# Shaping a minibinder against a putative glycosyl transferase domain

The site on this target, a putative glycosyl transferase domain protein from Chroococcales, poses a mixed chemical problem. Greasy helical surfaces lie beside a strand with exposed backbone groups and several charged side chains. A binder must cover the grease while repaying any polar group it cuts off from water.

Target sequence: MPSKIQVLLASGRAIIASVPAAGTAARAIERSGGGLVVNPEDPEALATAILKLYKNPDLANILGEKGRQYAEENYAFEKTLDQYEKLFSQVIS

Starting binder, 86 residues: DEDEDEDEEDFEEFLLEIIKQQIAIVANPHQLKAYAKNLEKLAKILKPALEESDENDEFEDVAISEKVIKKILKLAKKILKIAEKQ

The predicted pose of the binder on its target:
């Protein structure tokens, strides 16, 4: 099964991940160029990253496209996008 | 004034997507609780940054209102419920 980070890269949306810098998710984001990594217990860094991408939609699009390109070249992702949408429904509804 | 409403909806949608990403990455209840606390602190950080936006251009273009702050807190509460179910 593809990992959760592989699914997120395949989504084509820029990632902001609150994860340890030495972790596998951080490495995948850095390898792909598909997002930004922030310290898991640093809300100021989280706020800065969110606003950076929101204020810079061209940057967000470039990061998302890099992530999607990387995923298409390296992973299979179609089934996992459906699982991602199900997780989202649990949080919002 | 409807353009301003679209800006708030755009930010809310962007924020929801970021939260959705994090939940997908960290399925651990402990990490979900920590993230919910970060969202509560995020709300406190964003409000003062708006009030000082003249010197902090990073926040100047974002329409952050009491409505957005309340939505952030509501989402943090939902995340805590999910973490409790684990």
């Amino acid at each position: 099964m593809p990992s959760k980070i592989q699914v997120l890269l395949a989504s084509g949306r820029a990632i902001i991940a609150s994860v340890p810098a030495a972790g596998t998710a951080a490495r995948a984001i850095e390898r792909s160029g598909g997002g930004l990594v922030v310290n898991p217990e640093d809300p100021e860094a989280l706020a800065t990253a969110i606003l950076k991408l929101y204020k810079n939609p061209d940057l967000a699009n470039i990061l998302g496209e890099k992530g999607r390109q990387y995923a298409e070249e390296n992973y299979a992702f179609e089934k996992t996008l459906d699982q991602y949408e199900k997780l989202f429904s649990q949080v919002i509804s | 004034d409807e353009d301003e409403d679209e800006d708030e909806e755009d930010f809310e949608e962007f924020l929801l997507e970021i939260i959705k990403q994090q939940i997908a990455i960290v399925a651990n209840p402990h990490q979900l609780k920590a993230y919910a606390k970060n969202l509560e602190k995020l709300a406190k950080i964003l409000k003062p940054a708006l009030e000082e936006s003249d010197e902090n251009d990073e926040f100047e273009d974002v329409a952050i209102s009491e409505k957005v702050i309340k939505k952030i807190l509501k989402l943090a509460k939902k995340i805590l419920k999910i973490a409790e179910k684990q």

Every structure and change in binding here is computed, with nothing measured in the lab. Each variant is built from and compared with the reference, the best design so far. Swaps always refer to the binder.

## I23V

Q: Is predicted binding preserved in the I23V variant?

A: Yes, essentially preserved. Ile23, in the binder's first helix, rests against target Val91. The shorter valine still reaches it, so the extra carbon seems dispensable.

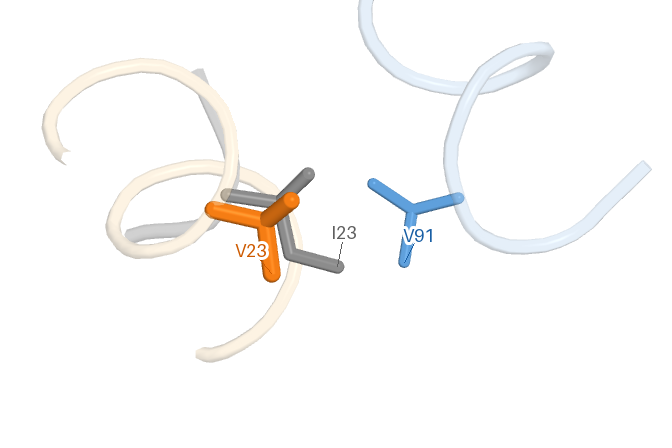
I23V beside target Val91, with the old side chain gray, the new one orange and the target blue, as in all close-ups. These views use one predicted model apiece and draw its polar contacts as dashes; the discussion ignores those that don't recur across predictions.

## F11Q and Y35N

Q: Is this variant predicted to bind more strongly than the reference?

A: No, far more weakly. In the reference, first-helix Phe11 covers target Ile50, Leu51 and Tyr54, while second-helix Tyr35 meets target Ser18 and Leu46. The variant cannot be placed reliably. Replacing both rings with smaller amides probably sacrifices hydrophobic burial, though neither swap is tested alone.

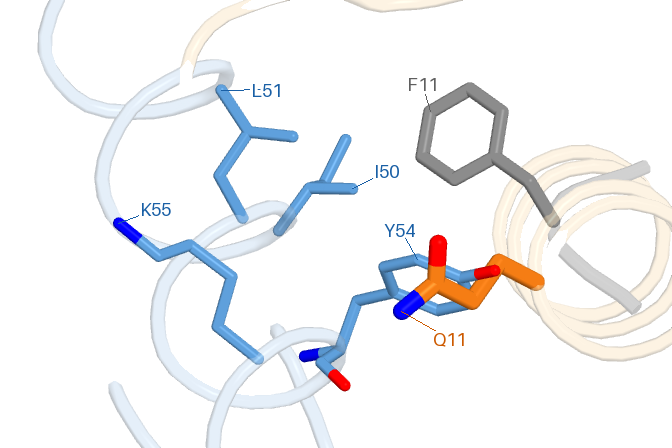
F11Q laid onto the earlier pose, near target Ile50, Leu51, Tyr54 and Lys55.

## K20R and D57N

Q: Are these swaps likely to reinforce the interaction?

A: No, it is likely left as is. First-helix Lys20 touches target Tyr84 and Phe88 and pairs with Glu85; loop residue Asp57 has a backbone hydrogen bond to target Lys55. Neither replacement keeps a steady contact. Binder Asp61 gains a salt bridge to that lysine, which may compensate.

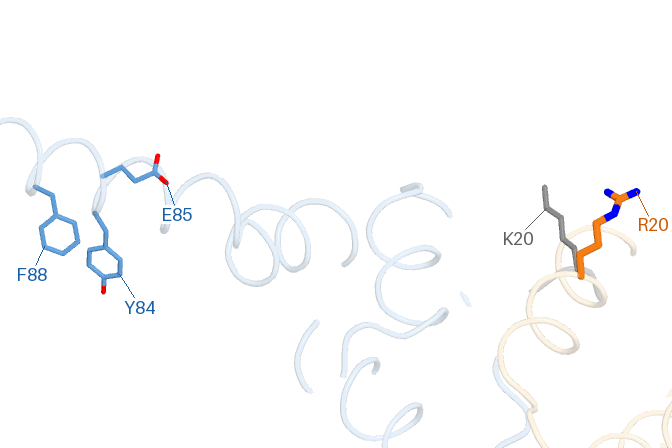
K20R near target Tyr84, Glu85 and Phe88.

## D10E, K41A and D57T

Q: Hypothetically, would these swaps make binding worse or better?

A: Neither, by prediction. Binder position 10 only grazes target Tyr54 with either acid, and Thr57 loses the hydrogen bond to target Lys55. In the second helix, Ala41 still touches target Pro43, suggesting that lysine's length and charge add little.

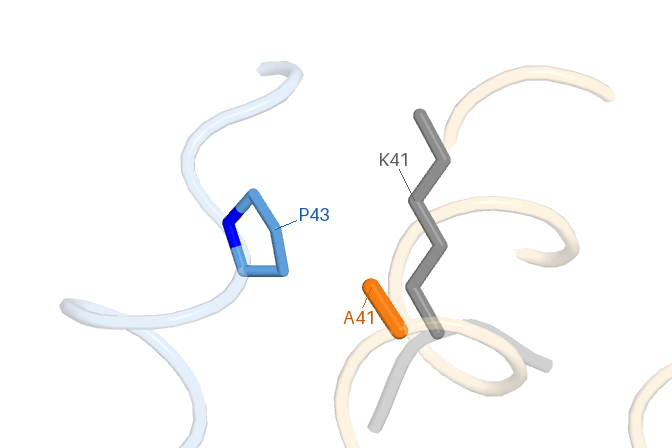
K41A beside target Pro43.

## F11Q and I25R

Q: Claim: this variant and the reference bind about equally. True or false?

A: False; the variant is predicted to bind far worse, and has no dependable pose. Binder Phe11 again gives up its ring, and first-helix Ile25, which lies against target Leu8 and Ala17, becomes long and charged. Both F11Q variants fall sharply, casting suspicion on that swap, but arginine on a greasy patch could also hurt.

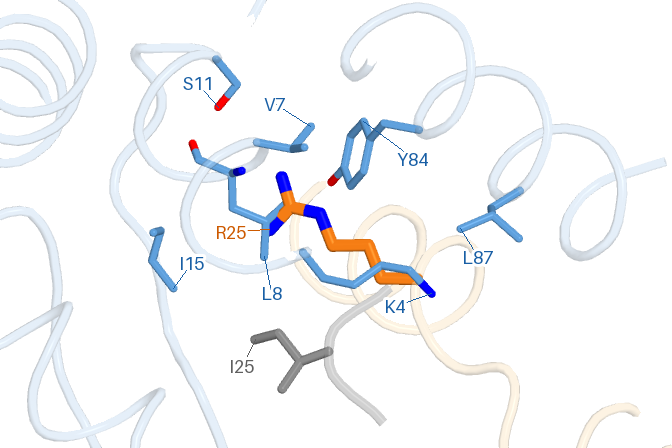
I25R laid onto the earlier pose, near target Lys4, Leu8, Ile15 and Tyr84.

## E17Q and Q21L

Q: Is modelled binding preserved with these swaps?

A: No, it's reduced. In the reference's first helix, Glu17 forms a salt bridge with target Arg13, and Gln21 hydrogen bonds to the backbone of target Ala14 and Ile16. Glutamine lacks the charge for the first job, and leucine the polar groups for the second. Either loss might matter; the variant's pose is too uncertain to say.

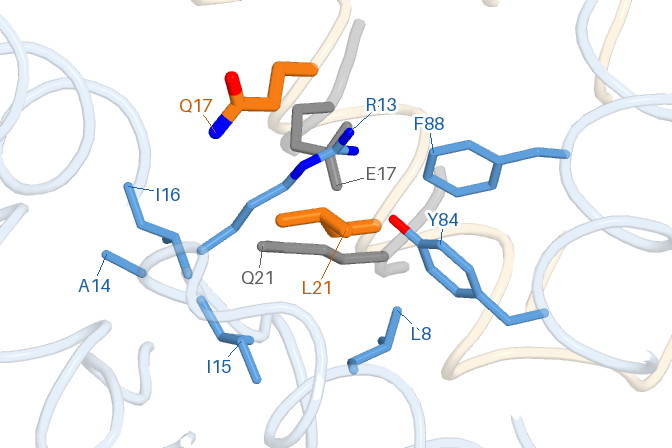
Q21L and E17Q near target Leu8, Arg13, Ala14, Ile16 and Tyr84.

## E60K

Q: Is the E60K variant a stronger predicted binder than the reference?

A: No, equivalent. This loop position holds no lasting target contact with either charge. Elsewhere, binder Glu17 loses a hydrogen bond to target Tyr84 at no evident cost.

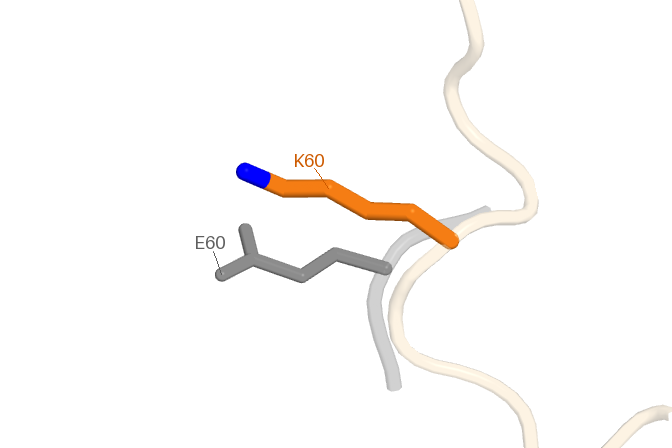
E60K, with the old binder laid onto the new pose and no target residue close enough to draw.

## D57Q and K78R

Q: Is the interaction likely to be reinforced by this pair?

A: No, likely unchanged. Binder Gln57 drops the hydrogen bond to target Lys55, and third-helix Arg78 loses lysine's faint touch on target Ile92. Both contacts appear peripheral.

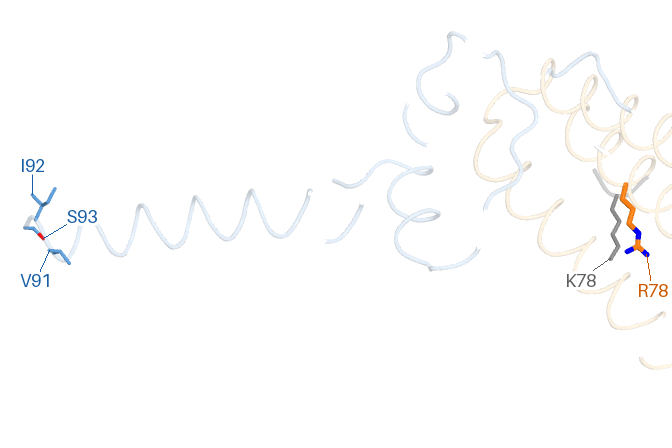
K78R near target Val91, Ile92 and Ser93.

## L16I and I45F

Q: Would these swaps, hypothetically, help or hurt binding?

A: Neither, in the model. First-helix Leu16 contacts target Phe88, which isoleucine no longer does. Second-helix Ile45 spans target Pro43 and Glu44, whereas phenylalanine keeps only Glu44. The larger ring finds no new partner.

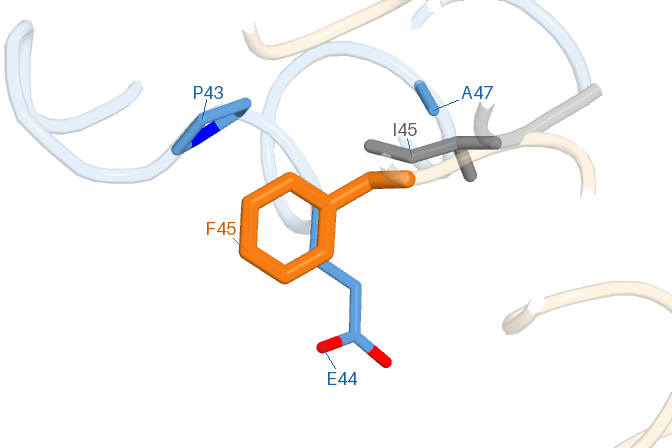
I45F near target Pro43, Glu44 and Ala47.

## L46D and E58I

Q: Claim: this variant binds about as well as the reference. True or false?

A: True, as predicted. Second-helix Leu46 only brushes target Leu51, so aspartate has little contact to lose. Loop position 58 hydrogen bonds to target Lys55 through backbone, which isoleucine can do as well as glutamate.

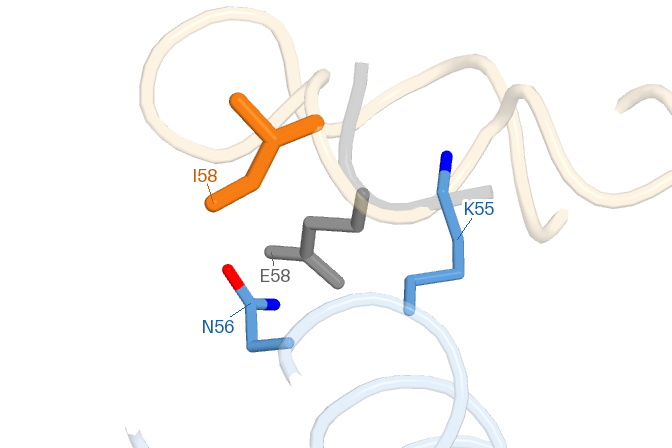
E58I near target Lys55 and Asn56, with the old binder laid onto the new pose.

## Q22F and L46M

Q: Is predicted binding preserved in this variant?

A: No, it's greatly reduced, and no trustworthy pose emerges. First-helix Gln22 hydrogen bonds to the backbone of target Ser18, which a phenylalanine side chain cannot do. Since binder position 46 tolerated even aspartate, Q22F is the likelier cause, though it is not isolated.

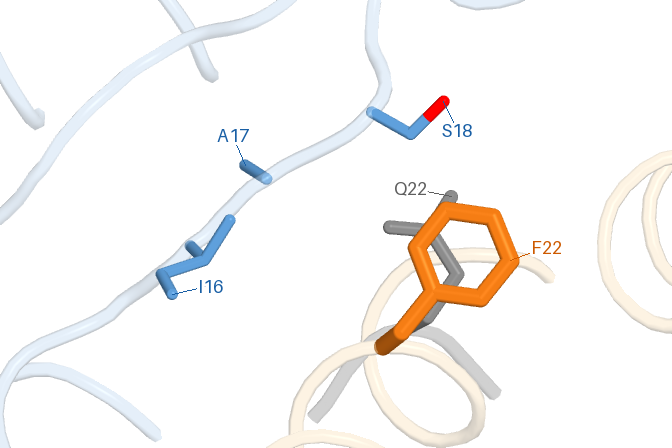
Q22F near target Ile16, Ala17 and Ser18.

## N38Q

Q: Is the N38Q variant expected to bind more strongly than the reference?

A: Yes, more strongly. Second-helix Asn38 hydrogen bonds to the backbone of target Pro40 and touches Pro43. Glutamine, one carbon longer, instead hydrogen bonds to target Ser18 and nestles against Pro40, Pro43 and Leu46. The extra reach apparently lets it bridge the target's strand and loop. This variant becomes the reference.

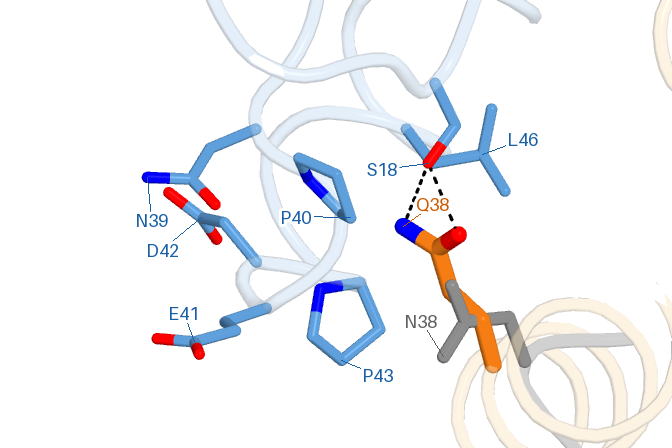
N38Q among target Ser18, Pro40, Pro43 and Leu46.

## Q22N and L46F

Q: Are these swaps likely to reinforce the interaction?

A: Yes, likely reinforced. Binder Gln22 bonds to the target backbone at Ser18; the shorter Asn22 bonds at both Ile16 and Ser18, as if better matched to the strand's edge. Binder Phe46 reaches target Ala47 and Leu51, where leucine had no steady partner. Either swap could supply the gain, and both enter the reference.

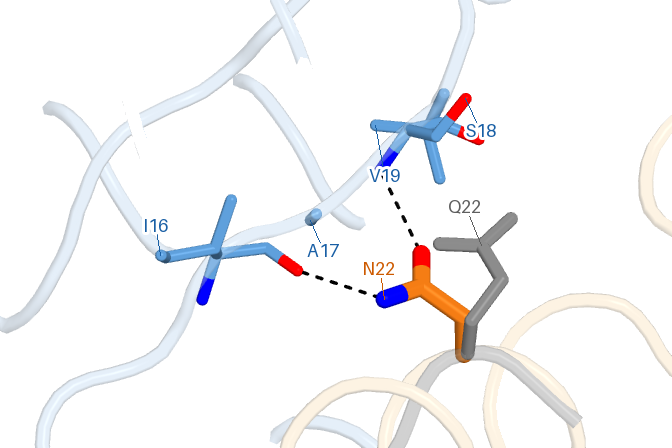
Q22N beside target Ile16, Ala17, Ser18 and Val19.

## A24N, L42V and L50F

Q: Hypothetically, would this trio make binding worse or better?

A: Neither, computationally. First-helix Ala24 contacts target Leu87, while asparagine merely skims Lys4. In the second helix, Val42 keeps leucine's contacts with target Leu46 and Ala47 and adds Pro43; position 50 stays out of the interface. Small gains and losses may cancel.

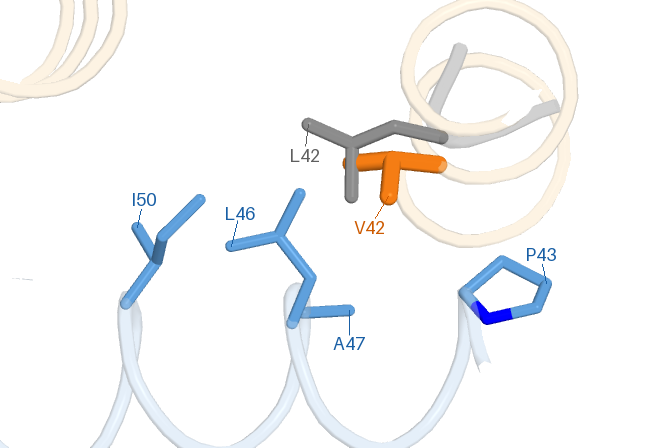
L42V near target Pro43, Leu46, Ala47 and Ile50.

## N22D, Q38L and L42F

Q: Claim: this variant and the reference bind about equally. True or false?

A: False; predicted binding is far worse, with no reliable placement. Binder Asp22 cannot donate the hydrogen bonds an amide can, Leu38 cannot bond to target Ser18, and Phe42 may crowd target Leu46 and Ala47. The blame cannot be divided.

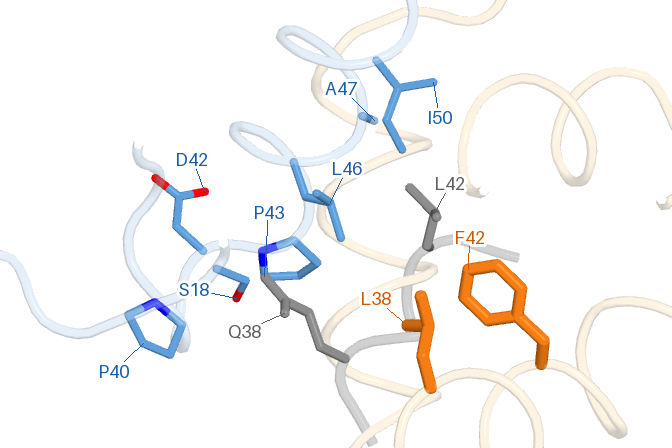
Q38L and L42F laid onto the earlier pose, near target Ser18, Pro40, Pro43, Leu46 and Ala47.

## D10E and V62Y

Q: Is modelled binding preserved with these swaps?

A: Yes, essentially. Binder Glu10 touches target Tyr54 more lightly than aspartate does. In the loop, Tyr62 keeps valine's contacts with target Leu51 and Tyr54 and adds Lys55. Binder Gln21 loses its hydrogen bonds to the target backbone, so these are either offset or not indispensable.

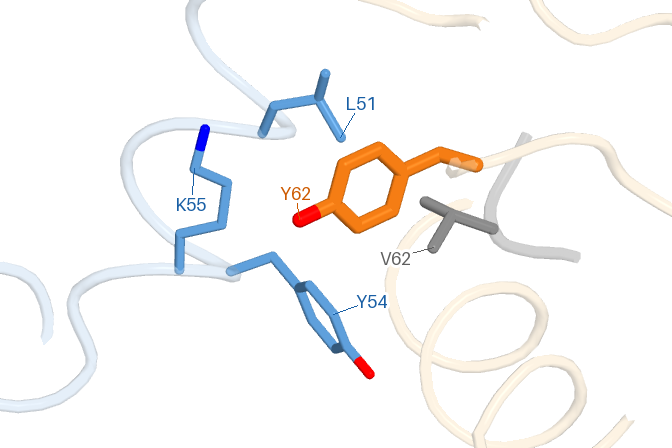
V62Y near target Leu51, Tyr54 and Lys55, with the old binder laid onto the new pose.

## Q21R, I45V and F59L

Q: Is this variant a stronger predicted binder than the reference?

A: No, weaker. Binder Val45 and loop residue Leu59 retain their predecessors' contacts, with target Pro43 and Glu44 and with Leu51, respectively. Binder Arg21 keeps the backbone bond to target Ala14, loses the one to Ile16, and brings positive charge near Arg13. Binder Glu17's salt bridge to that arginine also disappears. Repulsion is a plausible, unproven explanation.

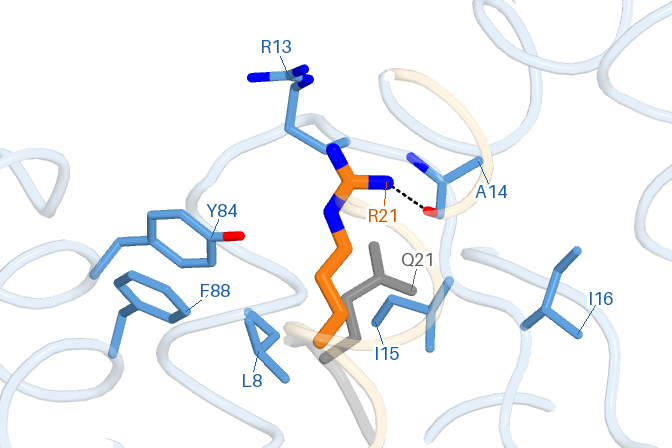
Q21R near target Leu8, Arg13, Ala14 and Ile16.

## D7E, E17R and N22L

Q: Is the interaction likely to be reinforced by these swaps?

A: No, likely undermined severely. Binder Arg17 faces target Arg13 with like charge where glutamate made a salt bridge. Binder Leu22 leans on target Ala17, Ser18 and Leu46 but forfeits asparagine's hydrogen bonds. First-helix Glu7 also loses aspartate's backbone bond to target Tyr54. Added greasy contact seemingly cannot repay these polar losses.

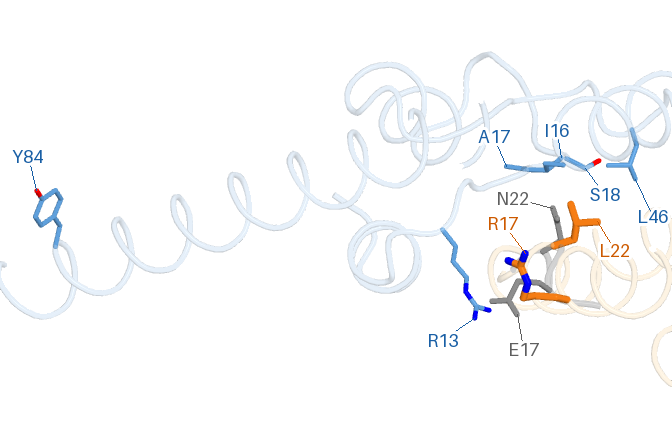
N22L and E17R near target Arg13, Ile16, Ala17, Ser18 and Leu46.

## I23L, A34T and Y35F

Q: Hypothetically, would these swaps make the binder worse or better?

A: Better, by prediction. Second-helix Thr34 reaches target Pro40, which alanine did not, and Phe35 keeps tyrosine's contact with target Ser18 without the hydroxyl. Binder Leu23 largely withdraws from target Val91 and Ile92. Meanwhile, binder Gln38 gains backbone hydrogen bonds to target Asn39 and Asp42. A closer fit to that loop may explain the gain, though no single swap can claim it. All three are kept.

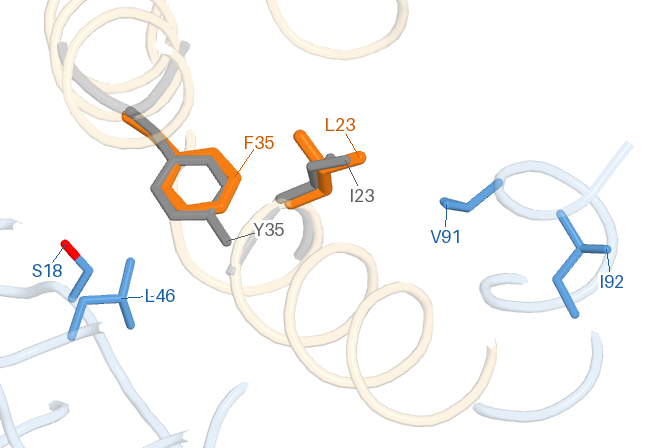
I23L and Y35F with target Ser18, Leu46, Val91 and Ile92.

## What this target wants

The best design carries Q22N, I23L, A34T, Y35F, N38Q and L46F. It is predicted to bind far better than the starting binder, with a confidently modelled interface.

Final sequence: DEDEDEDEEDFEEFLLEIIKQNLAIVANPHQLKTFAKQLEKLAKIFKPALEESDENDEFEDVAISEKVIKKILKLAKKILKIAEKQ

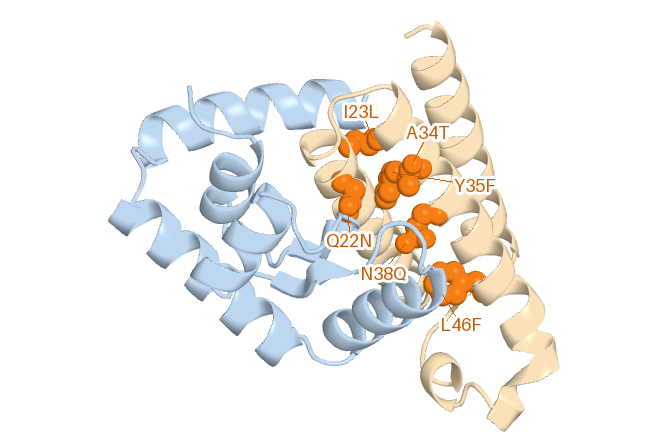
The final complex, with the target pale blue, the binder pale orange and side chains that differ from the start as orange spheres.

The predictions favor hydrophobic cover for the target helix bearing Ala47, Ile50, Leu51 and Tyr54, supplied by binder Phe11, Phe14, Leu42, Phe46, Phe59 and Val62. Binder Ile25 covers target Leu8, and a ring at position 35 sits against target Ser18.

Along the target's strand and loop, they favor neutral amides of suitable length: binder Gln21 and Asn22 for the backbone from Ala14 to Ser18, and Gln38 for Ser18 and the loop around Pro40. Only N38Q is shown to help on its own. Binder Glu17 supplies a negative partner for target Arg13, while binder positions 10, 41, 57, 58, 60 and 78 appear forgiving.

Judging from combined swaps, the predictions argue against polar replacements for binder Phe11, positive charge near target Arg13, and greasy or acidic side chains in place of the amides that meet the target's backbone.